# Substitutions in a minibinder against GcvH

The target is the glycine cleavage system protein GcvH from Aliiroseovarius sp.

Target sequence: MTTYYSEEHEWITVEGDTATLGITQHAADQLGEIVFVEQRDQGDEFEKGEEIGVIESVKAASEIYAPLDCEVIEVNGTLEETPGALNESPEGDAWIYKIKLNDLSQLDDLMDLDGYKALIG

Starting binder sequence: SPPVKSEKDLLWVYLDLMKAILADVERKNPGNSKRENNAAARYVLRLIINDDEFKEVIELYRYGRISERELRRRVRRIQERIEAEVDQ

The two are predicted to dock like this:
């Protein structure tokens, strides 16, 4: 399993042609207290860069973007009742989607943890 | 005197408010998709959070000037006002 990061503060942990997707702890911290997560449906397909969800906090809203071409295979249903889990464990229990990857070569455009740390400074 | 409430202590207010807005939007729009209802509810939530009366009521509650019962009453009234404005 390998974890990749986007410039839009999403992470994916890849195993084969599937991955788990969420937002980074940095993104969750910048948003503050999260009160609602708008999630798409199982079976929905997206191109890289397309909006795949929205997170509302007391301070702001932030779009979630598809880091690569994908299909949603599972939605984390607990975020509907407990959106604050994204503040506590955004890179663990509060994953947002499980996705199917359509083009694994697109991983070459994403960064590893060291690259992401350099981005957020 | 009652202790000052933290932002985390106030989180339930926002969560309850969002649930209440969603319920109202869903009831008023039985033909809408879930995504359409979510978008409408998010818009209403943002209007309420930025409303001056709401900000005052939250501060009163934060500093223990009003009870939870009074907070719920005033927030519901604000919500109804703003939802009516959105509905025209």
């Amino acid at each position: 399993m390998t974890t990749y990061y986007s410039e839009e503060h999403e992470w994916i942990t890849v195993e084969g042609d599937t991955a788990t997707l969420g937002i980074t702890q940095h993104a969750a911290d910048q948003l503050g207290e999260i009160v609602f997560v708008e999630q798409r449906d199982q079976g929905d397909e997206f191109e890289k860069g397309e909006e795949i969800g929205v997170i509302e906090s007391v301070k702001a809203a932030s779009e979630i973007y598809a880091p690569l071409d994908c299909e949603v295979i599972e939605v984390n249903g607990t975020l509907e009742e407990t959106p604050g889990a994204l503040n506590e464990s955004p890179e663990g229990d509060a994953w947002i989607y499980k996705i199917k990857l359509n083009d694994l070569s697109q991983l070459d455009d994403l960064m590893d943890l060291d690259g992401y740390k350099a981005l957020i400074g | 005197s009652p202790p000052v409430k933290s932002e985390k202590d106030l989180l339930w207010v926002y969560l309850d408010l969002m649930k209440a807005i969603l319920a109202d939007v869903e009831r008023k729009n039985p033909g809408n998709s879930k995504r359409e209802n979510n978008a409408a509810a998010r818009y209403v939530l943002r209007l309420i959070i930025n409303d001056d009366e709401f900000k005052e009521v939250i501060e009163l509650y934060r500093y223990g000037r009003i009870s939870e019962r009074e907070l719920r009453r005033r927030v519901r009234r604000i919500q109804e006002r703003i939802e009516a404005e959105v509905d025209q």

All structures and binding effects described here, however plausible, are computed rather than measured.

## Round 1: R42H

Replacing R42 in binder helix 2 with histidine is predicted to weaken binding greatly. In the starting design, our reference for now, this arginine lies against target F36, V54 and E56 and forms salt bridges with E38 and E56. Histidine is shorter and mostly neutral, so it probably cannot serve these carboxylates. The variant has no reliable bound structure.

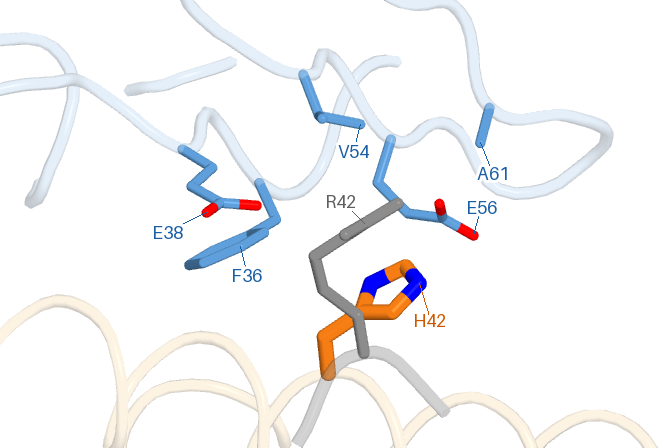
R42H near target F36, E38, V54 and E56, with the old side chain gray, the new one orange and target residues blue. Only one of the repeated predictions is pictured each time, with dashes for its possible hydrogen bonds; the discussion ignores those that don't recur across predictions.

## Round 2: R42Y

With tyrosine at the same position, predicted affinity falls sharply, and the binder's placement is again uncertain. Tyrosine offers more reach than histidine and a ring that could meet target F36, but no positive charge. The two results suggest that packing alone cannot replace arginine's pairing with the glutamates.

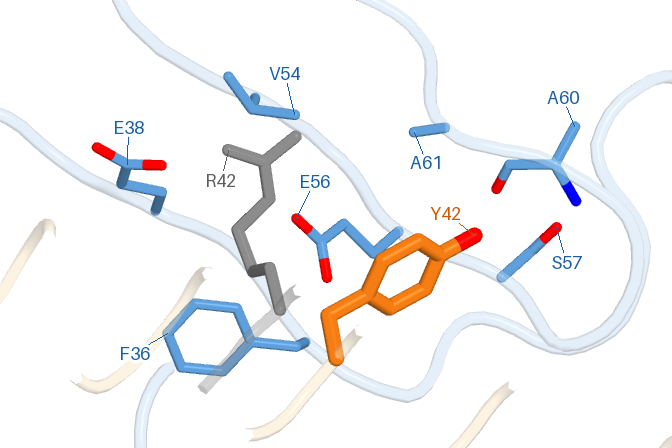
R42Y with target F36, E38, V54, E56 and nearby residues.

## Round 3: I49V

Shortening I49 in binder helix 2 to valine is computed to be unfavorable. The isoleucine only grazes target V58, and the variant gives no dependable complex to compare. Valine keeps the branched shape with one carbon fewer, which may remove useful hydrophobic surface, but so faint a contact explains little. The reference is unchanged.

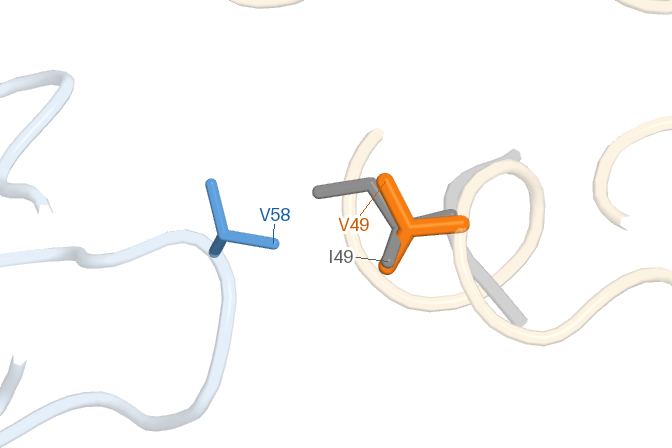
I49V beside target V58.

## Round 4: L11V/R69E

Predicted affinity rises with L11V/R69E, and the pair becomes the reference. In binder helix 1, L11 only brushes target E33, I34 and V35, whereas the shorter V11 settles against E33. Position 69, in helix 4, makes no lasting target contact with either charge. Meanwhile, binder R46 loses its hydrogen bond to the backbone of target V58. A better fit at position 11 is plausible, but neither substitution is tested alone.

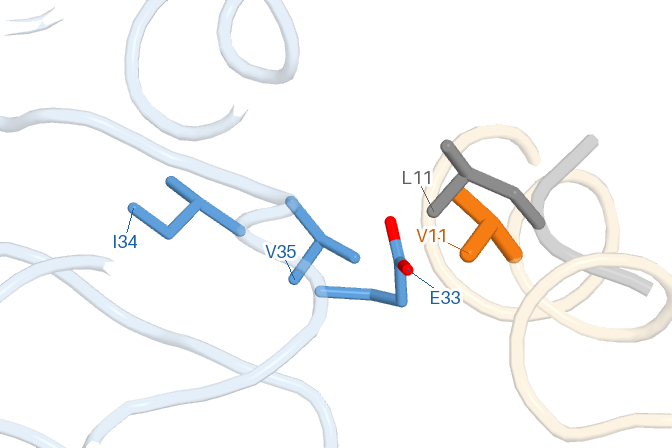
L11V with target E33, I34 and V35.

## Round 5: M18F

M18F, in binder helix 1, is predicted to weaken binding markedly. The methionine rests on target F36, and with phenylalanine the complex cannot be modelled with confidence. Pairing aromatic rings can be productive, but it needs room and a suitable angle. A flexible methionine may mold itself to F36 in a way that a rigid ring cannot.

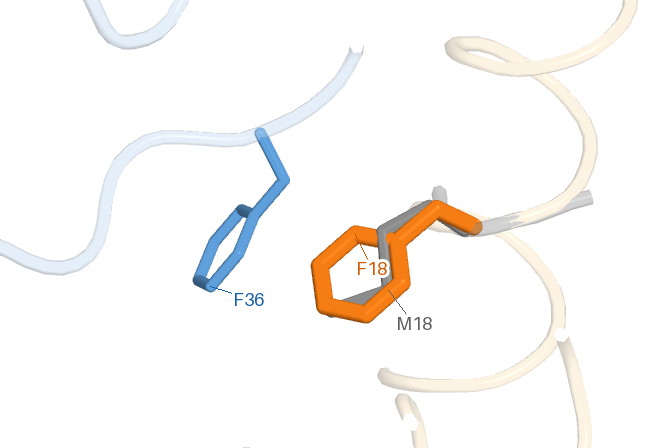
M18F next to target F36.

## Round 6: Y14I/R42N/R46L

Together, Y14I/R42N/R46L are computed to be strongly unfavorable, and no trustworthy binding arrangement emerges. In the reference, binder Y14 in helix 1 covers target V35 and V58. R42 retains its packing and its salt bridge to E38, while R46 in helix 2 lightly touches E56 and A61. The substitutions remove a broad ring and strip positive charge from a face that meets acidic residues. Losing R42 could be enough, given rounds 1 and 2, but the effects cannot be separated.

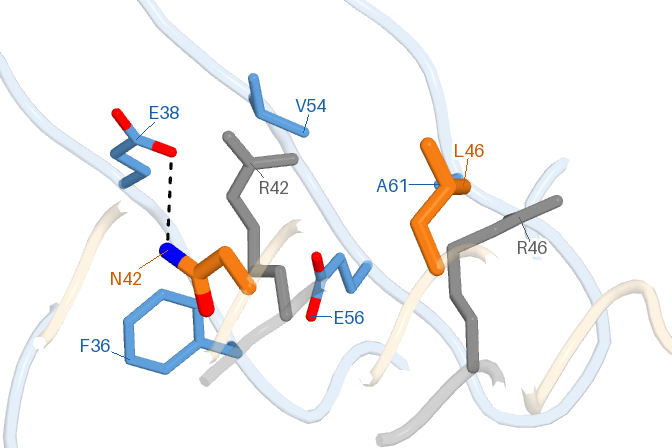
R42N and R46L with target F36, E38, V54, E56 and A61.

## Round 7: N38M

Predicted affinity drops steeply when N38 in binder helix 2 becomes methionine. The asparagine fits against target F36 and E38, while the variant finds no convincing position on the target. Methionine is longer and lacks the amide that can donate and accept hydrogen bonds. This partly polar site probably prefers a compact, polar side chain.

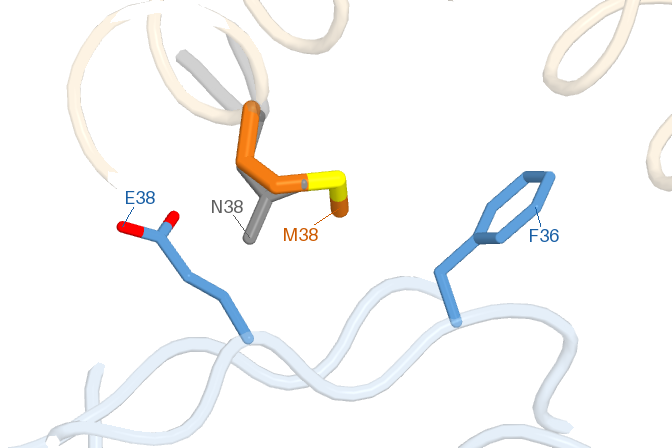
N38M with target F36 and E38.

## Round 8: K8I/Y14F/R35A

The combination K8I/Y14F/R35A is predicted to weaken binding severely, leaving the bound geometry unresolved. Binder K8, in helix 1, lies along target E33 and forms a salt bridge with E88, which isoleucine cannot do. Y14F keeps the ring that meets V35 and V58 but drops its hydroxyl. R35A, in helix 2, removes both packing against target R40 and a potentially repulsive pairing of like charges. Any relief is apparently outweighed, though we cannot say which change costs most.

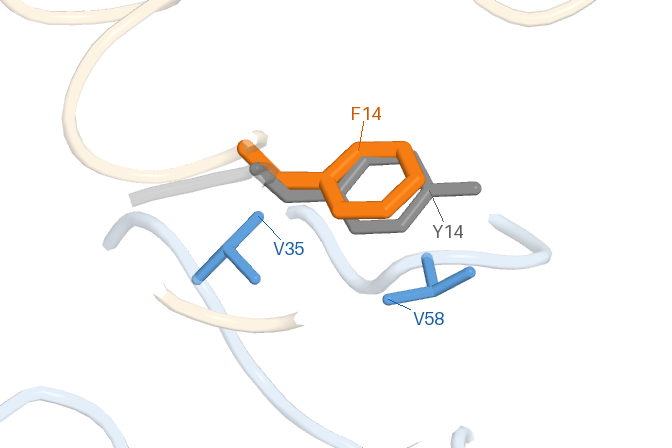
Y14F with target V35 and V58.

## Round 9: R46T

On its own, R46T is computed to be highly unfavorable. Binder R46 makes only glancing contact with target E56 and A61 in this reference, yet the threonine variant has no secure placement. In the starting design, R46 forms a salt bridge with E56 and hydrogen bonds to the backbone of S57 and V58. Its reach and charge may therefore matter more than one structure reveals. Threonine also tends to support a helix less well.

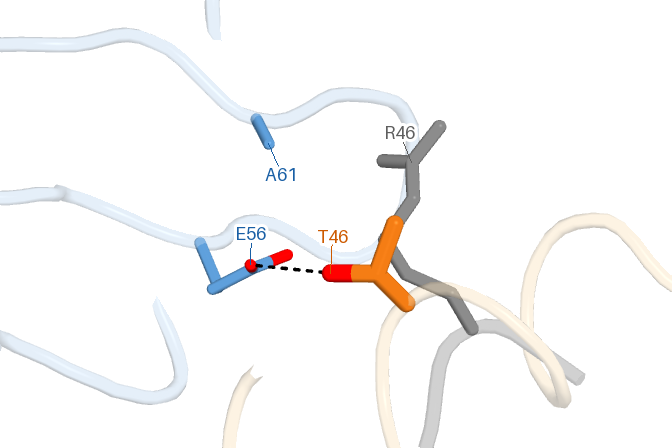
R46T near target E56 and A61.

## Round 10: M18W/R46H

Predicted affinity falls a long way with M18W/R46H, and the model cannot settle on a complex. Tryptophan puts an even larger ring where binder M18 meets target F36. Histidine shortens binder residue 46 and largely removes its charge near target E56. The result agrees with rounds 5 and 9, although it does not isolate either substitution.

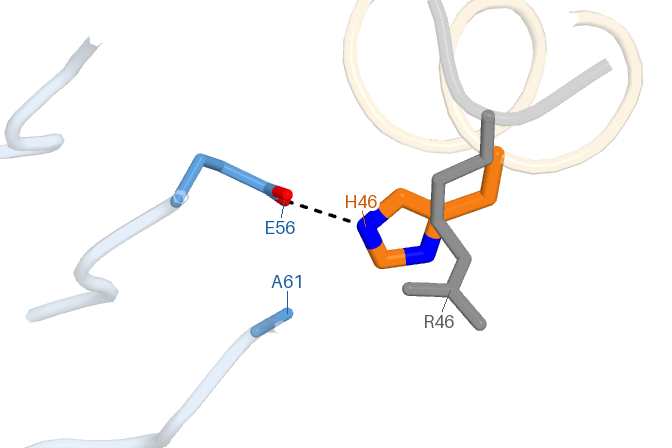
R46H near target E56 and A61.

## Round 11: V11R/A39K/R42L

V11R/A39K/R42L is predicted to weaken binding substantially. Here the new contacts can be inspected. Binder R11 forms a salt bridge with target E33 and packs against E33 and N87, and binder R46 gains a hydrogen bond to the A60 backbone. In helix 2, K39 makes no persistent contact where alanine just reached target E38.

L42 still touches target E56 but gives up F36, V54 and the salt bridge to E38, and binder N38 also loses its packing on E38. These losses plausibly dominate, so a new salt bridge need not mean a better design overall.

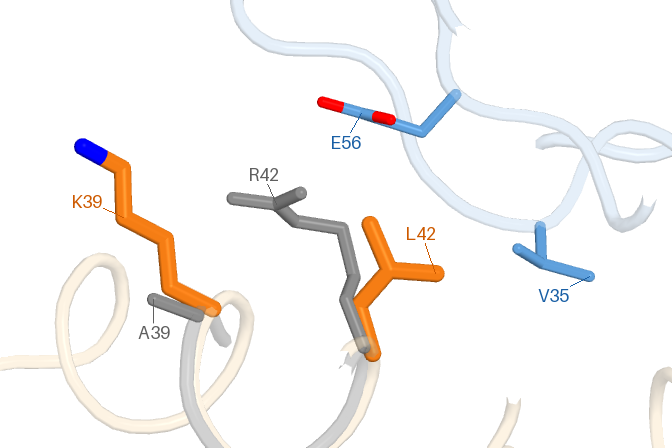
R42L and A39K with target V35 and E56, the old binder superimposed on the new pose.

## Round 12: L15I

Changing L15 in binder helix 1 to isoleucine is predicted to strengthen binding, and this variant becomes the reference. Both isomers pack against target V35 and P83. Isoleucine branches closer to the backbone and may fit this nonpolar patch more snugly. Binder R46 also regains its hydrogen bond to the backbone of target V58, which could reflect a small shift in how the binder sits.

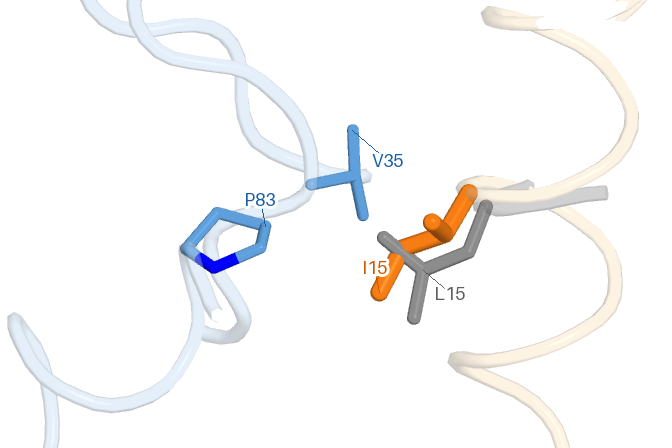
L15I with target V35 and P83.

## Round 13: S6T/N37Y/A41G

S6T/N37Y/A41G is computed to be favorable, and all three substitutions are carried forward. Binder position 6, in a loop, has no stable target contact before or after. In helix 2, N37 has none either, but Y37 lays its ring against target F36 and hydrogen bonds to E80. G41, one turn along, lightly touches F36.

Other contacts rearrange. Binder L22 now meets target F36, and binder K34 meets Q39 and D41. Binder R35 leaves target R40, ending that pairing of like charges, and R42 no longer packs on F36. Glycine may make room for a closer fit while tyrosine adds contact, but the gain belongs to the set.

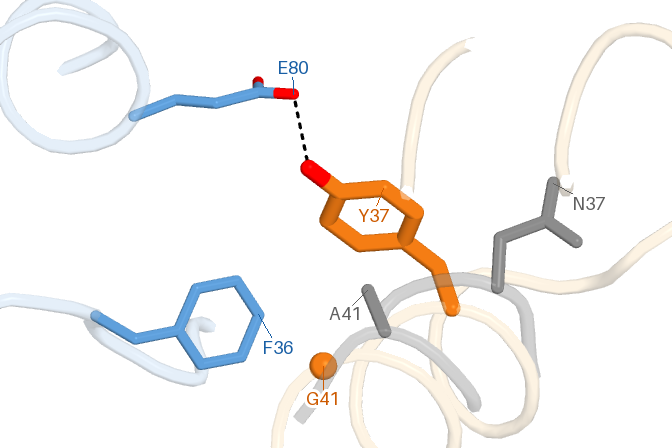
N37Y and A41G with target F36 and E80, the old binder overlaid on the new pose.

## Round 14: G41S

Predicted affinity falls heavily with G41S. The serine packs against target F36 more fully than glycine does, but neighboring interactions disappear. Binder Y37 loses its hydrogen bond to target E80, N38 loses one to the Q39 backbone, and K34 no longer rests on Q39. Even a small side chain seems to push this stretch of helix 2 out of place. Alanine is accommodated in the earlier designs, so the preference for glycine may be specific to the arrangement with Y37.

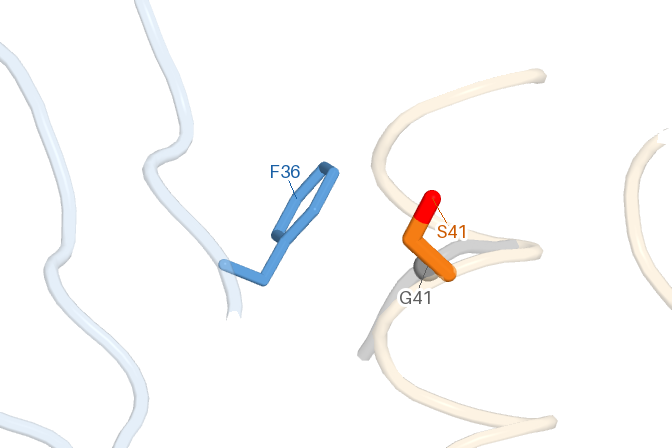
G41S beside target F36.

## Round 15: Y43R

Y43R, in binder helix 2, is predicted to strengthen binding greatly and gives us a new reference. Neither side chain holds a steady contact with the target, so the contacts do not explain the gain. Added positive charge might attract this acidic protein from a distance, or arginine might stabilize the binder's own fold. Both ideas remain conjecture.

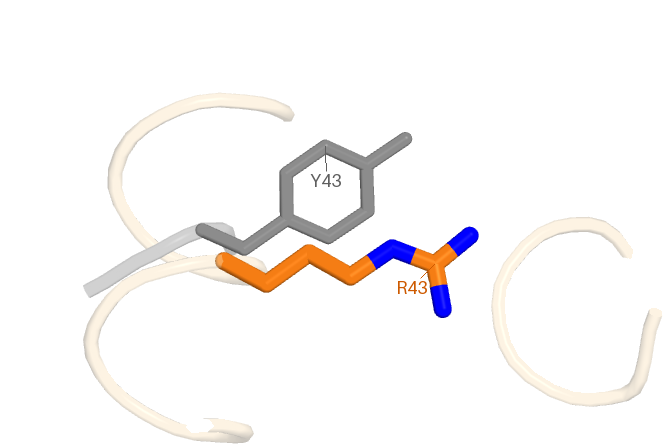
Y43R, with no target residue close enough to be drawn.

## Round 16: I15L/L45F

The pair I15L/L45F is computed to be very unfavorable, and the reference stands. Binder L15 touches target V35 and P83 just as I15 does. In helix 2, L45 packs on V35, while F45 extends to E56 and S57 as well. Binder E7 also gains contact with target V58. Reversing round 12 probably costs something, and the ring may crowd a polar part of the target, but their shares are unknown. More contact does not guarantee a better fit.

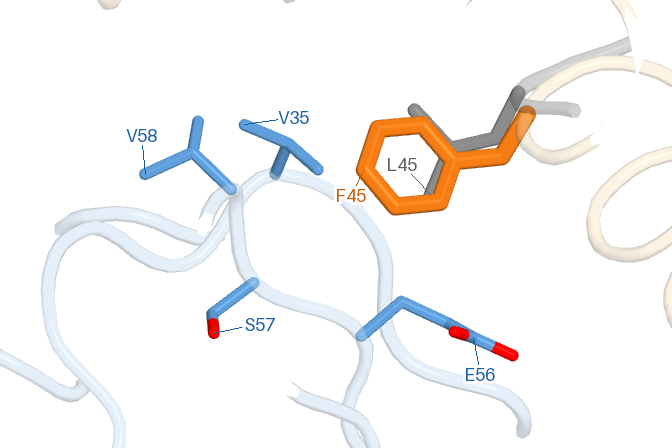
L45F with target V35, E56, S57 and V58.

## What the predictions favor against GcvH

The best design is the one from round 15. It carries S6T/L11V/L15I/N37Y/A41G/Y43R/R69E, has a confidently modelled interface, and is predicted to bind far more strongly than the starting design.

Final binder sequence: SPPVKTEKDLVWVYIDLMKAILADVERKNPGNSKREYNAAGRRVLRLIINDDEFKEVIELYRYGRISEEELRRRVRRIQERIEAEVDQ

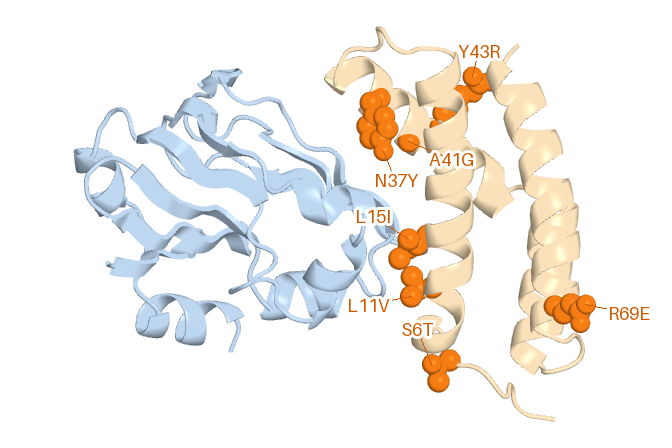
The final complex, with the target pale blue, the binder pale orange and the side chains that differ from the start as orange spheres.

The predictions favor a closely fitted hydrophobic center. Binder Y14, I15 and L45 surround target V35, with Y14 also reaching V58 and I15 reaching P83. Binder M18, L22 and Y37 gather around target F36. Flexible methionine suits position 18, isoleucine is preferred to leucine at 15, and glycine suits 41 when Y37 is present. At the margin, V11 rests on target E33, and isoleucine fares better than valine at binder position 49.

Around this center, they favor long, positive side chains facing the target's glutamates. In the final model, binder K8 pairs with target E88, K19 with E81, R42 with E38 and R46 with E56. Of these, the arginines have the clearest support from single substitutions. Hydrogen bonds from binder Y37 to target E80 and from the compact N38 to the Q39 backbone add to the fit, and R43 is favored despite making no steady contact.

The changes to avoid, by these predictions, are neutral replacements at binder positions 42 and 46, aromatic rings at 18, methionine at 38, and serine at 41 beside Y37. Phenylalanine at 45 is suspect too, although it is never tested alone.